Researcher: What is the starting design, and how does it sit on flavodoxin from Fusobacterium ulcerans?
Target: MKKLLLTLSFFLFTFSAFSTDNKPLTIYFSHTGNTEKVAEVIQKETGADIFRIETEKPYPRSYRETTEIVQEEFNKKYYPPLKISKLDSLSSYNTVFIGYPIWWGTMPMAVQNFIKQNNFEGKKIIPFCTHGGSEFGRSITELKEIASGADVLDNGFETRNAGSARTEEEIKRWIKSTL
Starting binder: GMAELLDFVERVANFGPPGPEEIEELAEMFRALSPEEQEEVRATMREKLGPDVFRKVMRRARAGA

Co-folded model of the target and the binder:
Amino acid sequence: MKKLLLTLSFFLFTFSAFSTDNKPLTIYFSHTGNTEKVAEVIQKETGADIFRIETEKPYPRSYRETTEIVQEEFNKKYYPPLKISKLDSLSSYNTVFIGYPIWWGTMPMAVQNFIKQNNFEGKKIIPFCTHGGSEFGRSITELKEIASGADVLDNGFETRNAGSARTEEEIKRWIKSTL
Amino acid sequence: GMAELLDFVERVANFGPPGPEEIEELAEMFRALSPEEQEEVRATMREKLGPDVFRKVMRRARAGA
């Protein structure tokens, strides 16, 4: 009885102490699930908490319609409204993964909107993205500009193929070399 | 036509990865081309879409023929 209780207490204490001070947070936006797949592997490998950026009005299912709407958002510098624009728990994290699809050469305006409304000063930002061929495009440069006072790493993870076992192994290796 | 297909390929290359519906649409557009046009676009499609997406499009194009 006492040995089992001490074992449970030790396990809970070890898990709690590890998770609160060094636990990363993953913040991501995903429309078609590709970026979400990368975020899930990061969560599995690191134990990171997860926050999904969601727009009030979802983008349409049609790929073509979405590409046109997004192009117009960039042209007008329109920030789509978010379901949750401020994350109060952000202050509890020192390391933050930020993930997004690359849309027209950079991160979505929704992601920019979220970052501008939250304080990332003093935090380490580890970017990741999914793309059709552009890699990170302009997004790391722009992330450094809008996440004022944060340490944005240049060695983020990019992929065209988020759902393969090969990509999962690449993410695991990248995490080991990055954390 | 060929110009329309290549425009969509460029969208995919500069936007997020395509899903099953986009793969099917690319395959239909490719199937609608003449054999000469198909040969003309293959290298550009492989380059812009990448090997994995290109293979999926070609497999769907064959399956719908």

Modeller: It is a 65-residue helical minibinder. The end of its first helix and the following loop lie against target Tyr63, Trp104 and the loop around Gly132. Its second helix faces target Arg61 and Arg64, and its third and fourth reach Arg160 to Arg166. All structures and outcomes here are a model's predictions, plausible but unverified by measurement.

Researcher: What is the expected effect of A3E/V12R on binding?

Modeller: It is expected to diminish binding greatly. Binder Ala3 has no stable contact, while Val12 rests against target Tyr63. The mutant cannot be placed reliably. A long, charged arginine may fit poorly there, but the two changes cannot be separated.

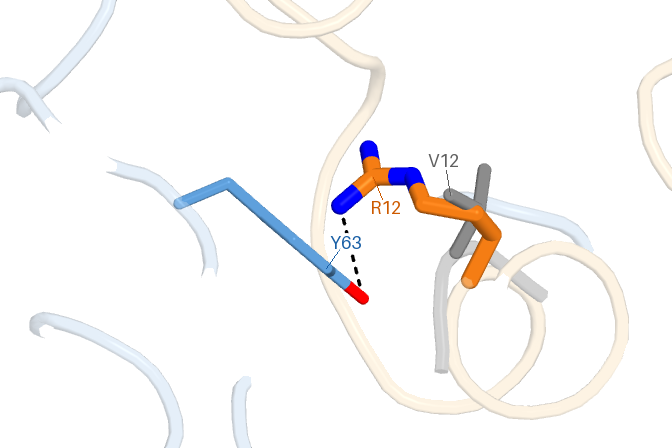
V12R beside target Tyr63, with the old side chain gray, the new one orange and target residues blue. These views use one predicted model apiece and draw its polar contacts as dashes; the text goes by what most predictions agree on, which may be fewer bonds.

Researcher: Does E25R do anything to binding?

Modeller: Yes, it is predicted to weaken it. Binder Glu25 forms a salt bridge with target Arg64. Reversing the charge presumably removes that attraction, and the binder's position becomes uncertain.

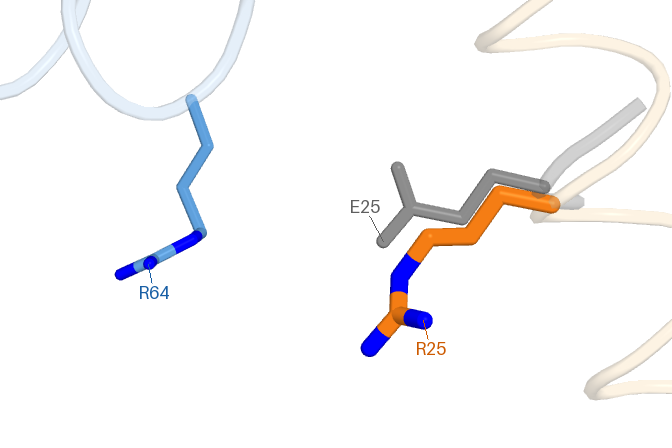
E25R with target Arg64.

Researcher: How does E22I affect the thermodynamic favourability of binding?

Modeller: The predicted favourability goes down. Binder Glu22 lies against target Tyr63, and with isoleucine no dependable arrangement emerges. A branched hydrocarbon may be a poor substitute for a flexible, polar side chain here.

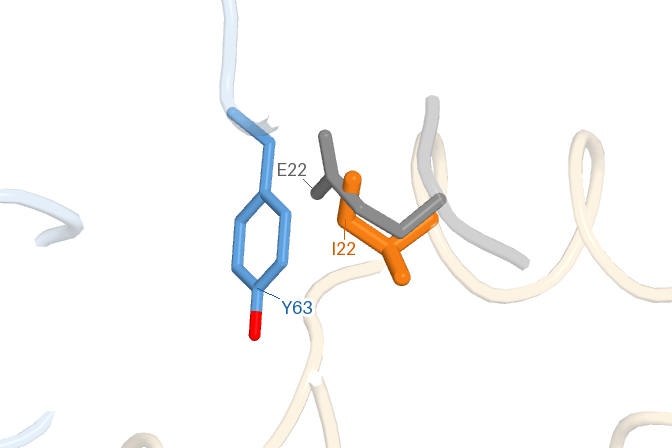
E22I with target Tyr63.

Researcher: Would P17Q make the binder better?

Modeller: Probably, yes: it is predicted to bind better and becomes the running best. Binder Pro17 touches target Asn34, Thr130 and His131. Gln17 instead lies along Asn34, Arg160, Asn161 and Ala162, hydrogen bonding to Asn34 and the backbone of Asn161 and Ala162. Its amide likely satisfies polar groups that proline's ring cannot.

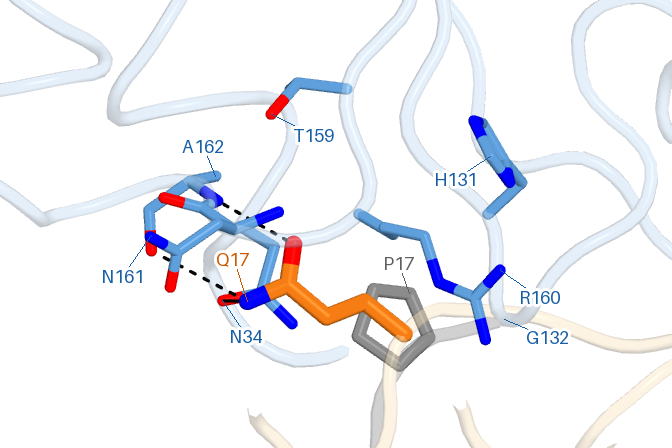
P17Q among target Asn34, His131, Arg160, Asn161 and Ala162.

Researcher: What should E22L do to binding?

Modeller: It should diminish it sharply, the model predicts. The Glu22 contact with target Tyr63 gives way to an unresolved placement. With both leucine and isoleucine faring worse, greasiness alone seems insufficient beside this ring.

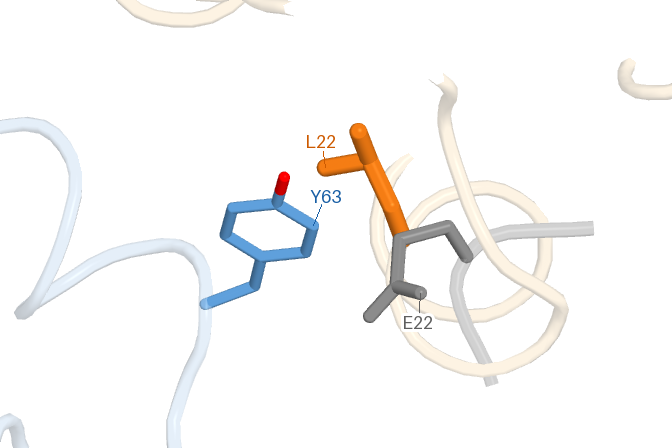
E22L with target Tyr63.

Researcher: Does Q17Y affect binding at all?

Modeller: Yes, predicted binding is far weaker. The model no longer settles on a complex. A bulky, rigid tyrosine probably cannot reproduce Gln17's hydrogen bonds to target Asn34, Asn161 and Ala162.

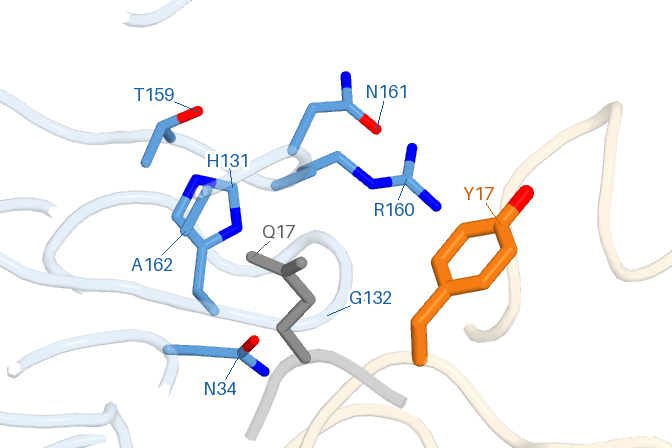
Q17Y among target Asn34, Arg160, Asn161 and Ala162.

Researcher: How favourable is binding with F15S?

Modeller: Its computed favourability drops steeply. Binder Phe15 nestles among target Tyr63, Thr66, Thr67, Val70, Trp103 and Trp104, and its backbone bonds to that of Gly132. Small, polar serine would leave this largely hydrophobic pocket unfilled, which may be why the mutant finds no reliable seat.

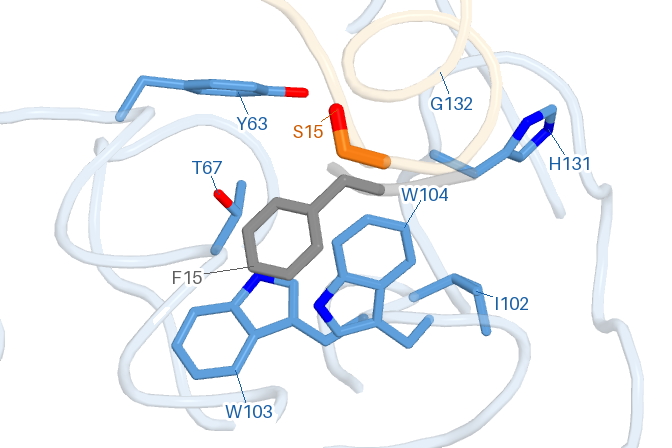
F15S, laid onto the earlier design's pose, with target Tyr63, Thr67, Trp103 and Trp104.

Researcher: Would L49A improve the binder?

Modeller: Probably not; it looks far worse in the prediction, with no trustworthy placement. Binder Leu49 hydrogen bonds to target Arg160 through its backbone, which alanine could also do. That contact doesn't explain the loss; perhaps leucine supports the binder's own fold.

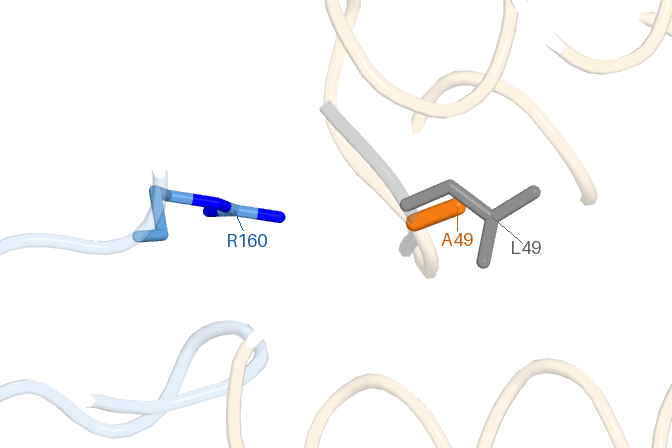
L49A, laid onto the earlier design's pose, with target Arg160.

Researcher: What effect is expected from E25S?

Modeller: A large loss of binding is expected, and the docking becomes doubtful. Serine, like arginine, cannot replace Glu25's salt bridge to target Arg64, suggesting that the negative charge matters.

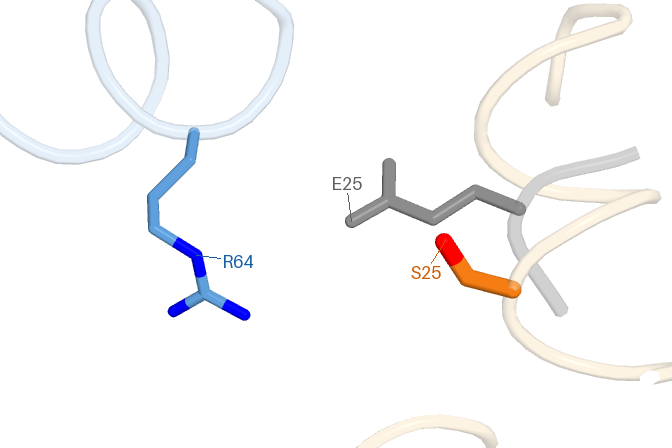
E25S with target Arg64.

Researcher: Does G50S make any difference?

Modeller: Yes, it greatly weakens modelled binding. Binder Gly50 only grazes target Arg160, so contacts hardly explain why the mutant's position is uncertain. This loop may need a backbone shape that glycine adopts most easily.

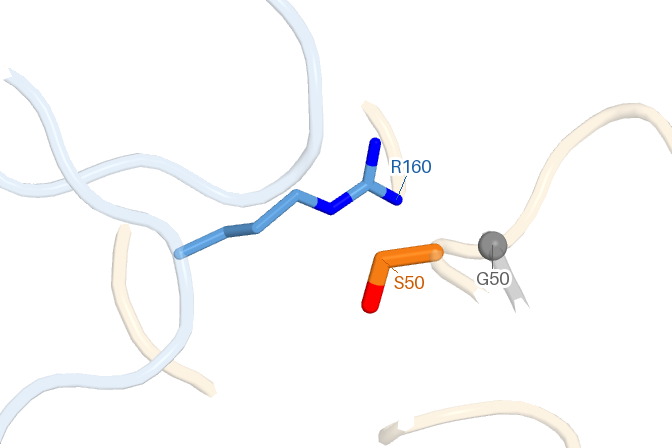
G50S, laid onto the earlier design's pose, with target Arg160.

Researcher: What happens to the favourability of binding with F8I?

Modeller: It is predicted to fall. Binder Phe8 leans on target Tyr63 and Arg64, whereas Ile8 keeps no lasting contact. Binder Gly16 also loses its backbone hydrogen bond to Tyr63. The aromatic ring's reach and broad face probably help hold this region together.

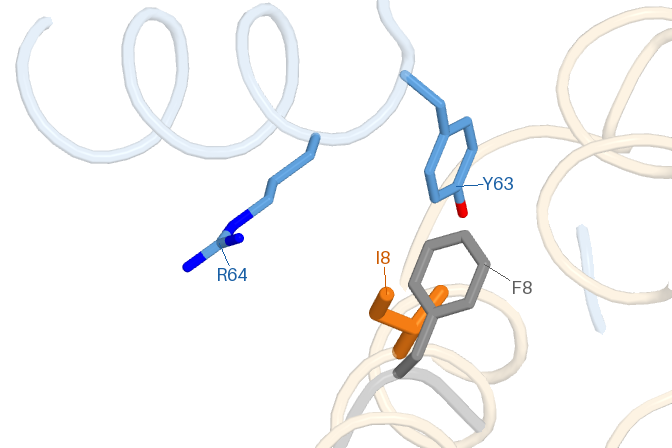
F8I with target Tyr63 and Arg64.

Researcher: Would G16D give a better binder?

Modeller: Probably, yes: predicted binding is far better, making this the running best. Asp16 keeps glycine's backbone bonds to target Tyr63 and Ile102, adds hydrogen bonds to Asn34 and Thr130, and fits against Pro101 and Thr130. Binder Asn14 gains a backbone bond to target Gly105, though Gln17 loses its side-chain bond to Asn34. The short carboxylate seems to fill a polar niche that glycine leaves empty.

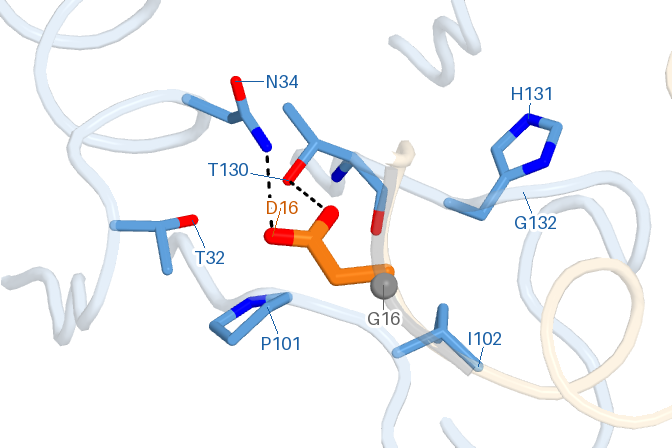
G16D among target Thr32, Asn34, Pro101, Ile102 and Thr130.

Researcher: What is the expected effect of E10L/A13H?

Modeller: It is expected to enhance binding, and both changes join the running best. Binder position 10 has no persistent target contact before or after. His13 retains alanine's backbone bonds to target Gly133 and Ser134 and also rests on Gly133. That added surface may help, but neither change is isolated.

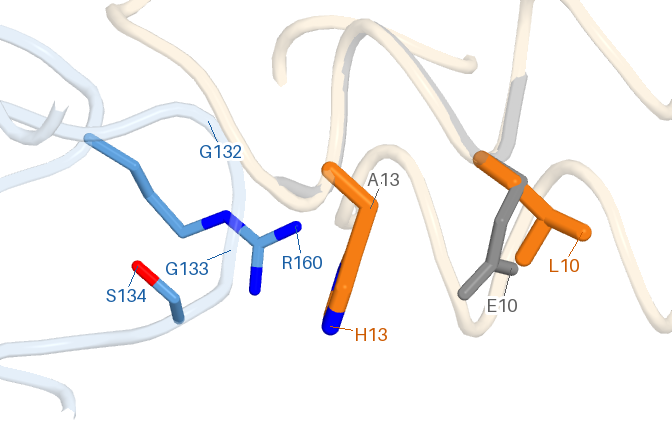
A13H and E10L, with target Gly132, Gly133, Ser134 and Arg160.

Researcher: Does P18K do anything to binding?

Modeller: Yes, it is predicted to weaken it severely, leaving the complex ill defined. Binder Pro18 only brushes target Tyr63, which explains little. Proline's rigidity may shape the binding loop just before it.

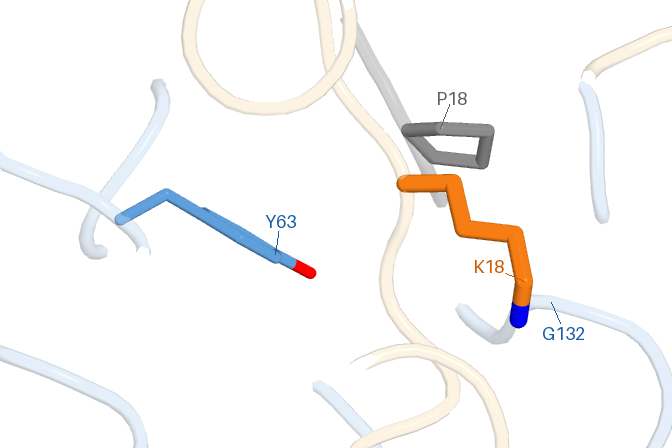
P18K with target Tyr63 and Gly132.

Researcher: How does N14E affect the favourability of binding?

Modeller: It is essentially unaffected in the model, so the running best keeps Asn14. Both residues lie against target Trp104 and make backbone bonds to Trp104 and Gly105. Binder His13 gains a hydrogen bond to the backbone of target Gly133, without evident benefit. Position 14 seems to work largely through its main chain.

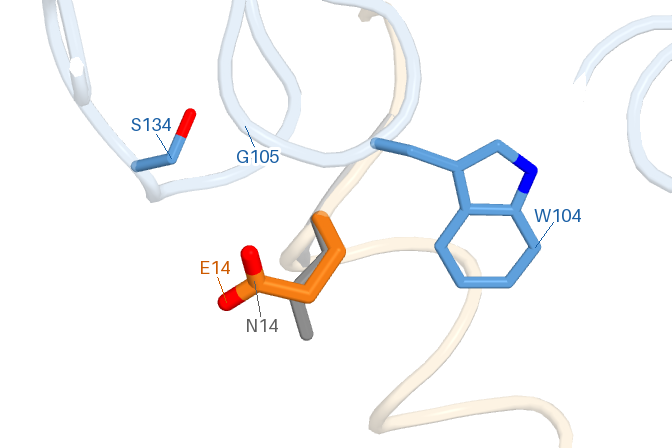
N14E with target Trp104, Gly105 and Ser134.

Researcher: Would V12T make the binder better?

Modeller: Probably not; the prediction is far worse. Thr12 still touches target Tyr63, and binder Asp16 gains contact with Asn34. However, binder Arg11 loses a salt bridge to target Glu68, and both Arg11 and Asn14 lose their packing against Trp104. Swapping a methyl for a hydroxyl may unsettle how this helix sits.

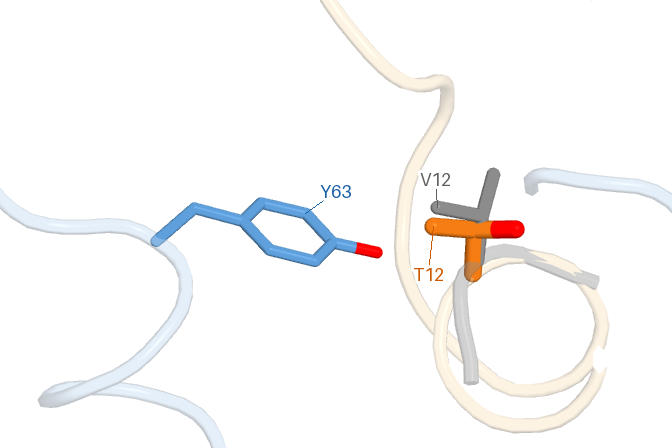
V12T with target Tyr63.

Researcher: What should we expect from E47K/L49F?

Modeller: Binding is expected to diminish. Binder Glu47's faint contact with target Arg160 disappears with lysine. Phe49 keeps the backbone bond to Arg160, but neighbouring Lys48 loses its own. Binder Asp16 gains a hydrogen bond to target Thr32 and contact with Asn34, while losing its backbone bond to Tyr63. Either the charge reversal or the larger ring could be responsible.

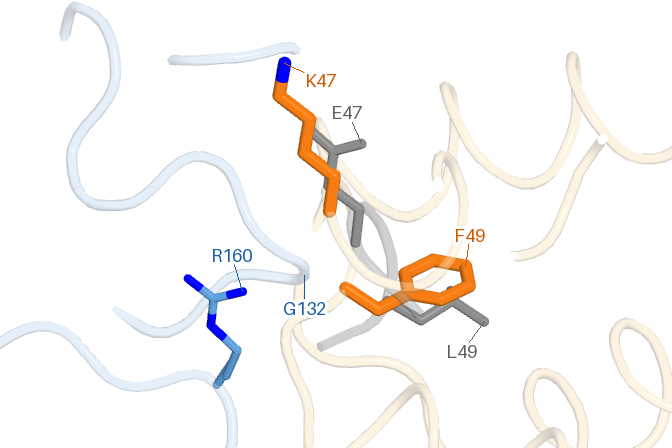
L49F and E47K, with target Gly132 and Arg160.

Researcher: Does R11Y affect binding?

Modeller: Yes, it weakens predicted binding. Binder Arg11, despite the like charge of nearby target Arg64, forms a salt bridge with Glu68, hydrogen bonds to Thr67, and lies against Thr67 and Trp104. Tyr11 keeps only the Trp104 contact, so the polar interactions appear to outweigh any repulsion.

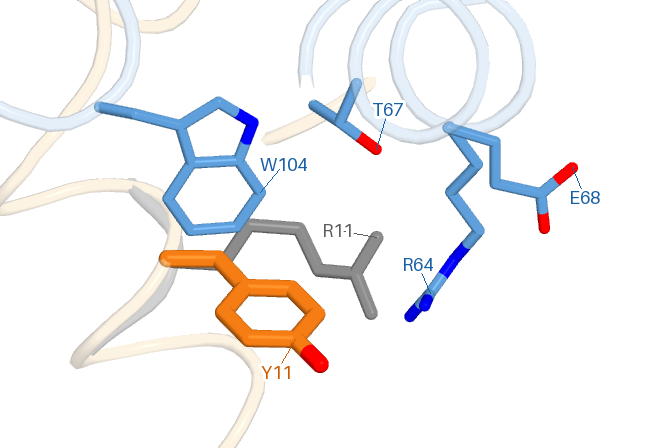
R11Y with target Arg64, Thr67, Glu68 and Trp104.

Researcher: Which design is best overall?

Modeller: The one carrying E10L/A13H/G16D/P17Q. It is predicted to bind far better than the start, with a confidently modelled interface.
Final binder: GMAELLDFVLRVHNFDQPGPEEIEELAEMFRALSPEEQEEVRATMREKLGPDVFRKVMRRARAGA

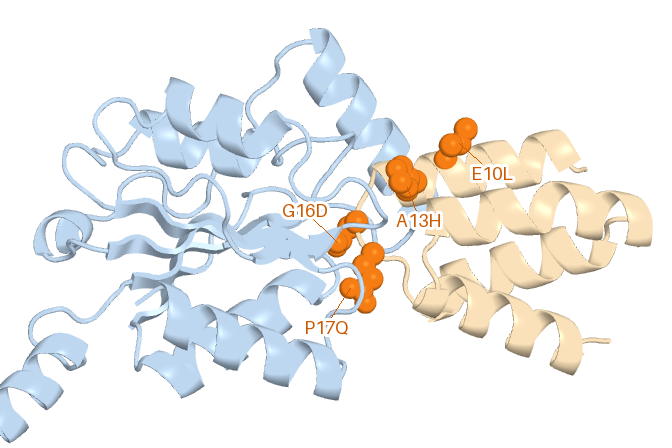
The final complex, with the target pale blue, the binder pale orange and the changed side chains as orange spheres.

Researcher: So what does this target want from a binder?

Modeller: The predictions favor a loop that combines a hydrophobic anchor with precise polar contacts. Binder Phe15 fills the pocket lined by target Tyr63, Trp103 and Trp104, Asp16 bonds to Asn34 and Thr130, and Gln17 reaches the backbone of Asn161 and Ala162. Binder positions 13 and 14 pair with the target's backbone; His13 is favored together with Leu10, and position 14 accepts asparagine or glutamate.

Around that core, they favor an aromatic ring at binder position 8 and nonpolar valine at 12 against target Tyr63, arginine at 11 for Thr67 and Glu68, and glutamate at 25 for Arg64. They argue against shrinking Phe15 to serine, putting tyrosine at 11 or 17, or replacing Glu22 with a branched hydrocarbon. Binder Pro18, Leu49 and Gly50 are also best kept, possibly because they maintain the shape that presents these contacts.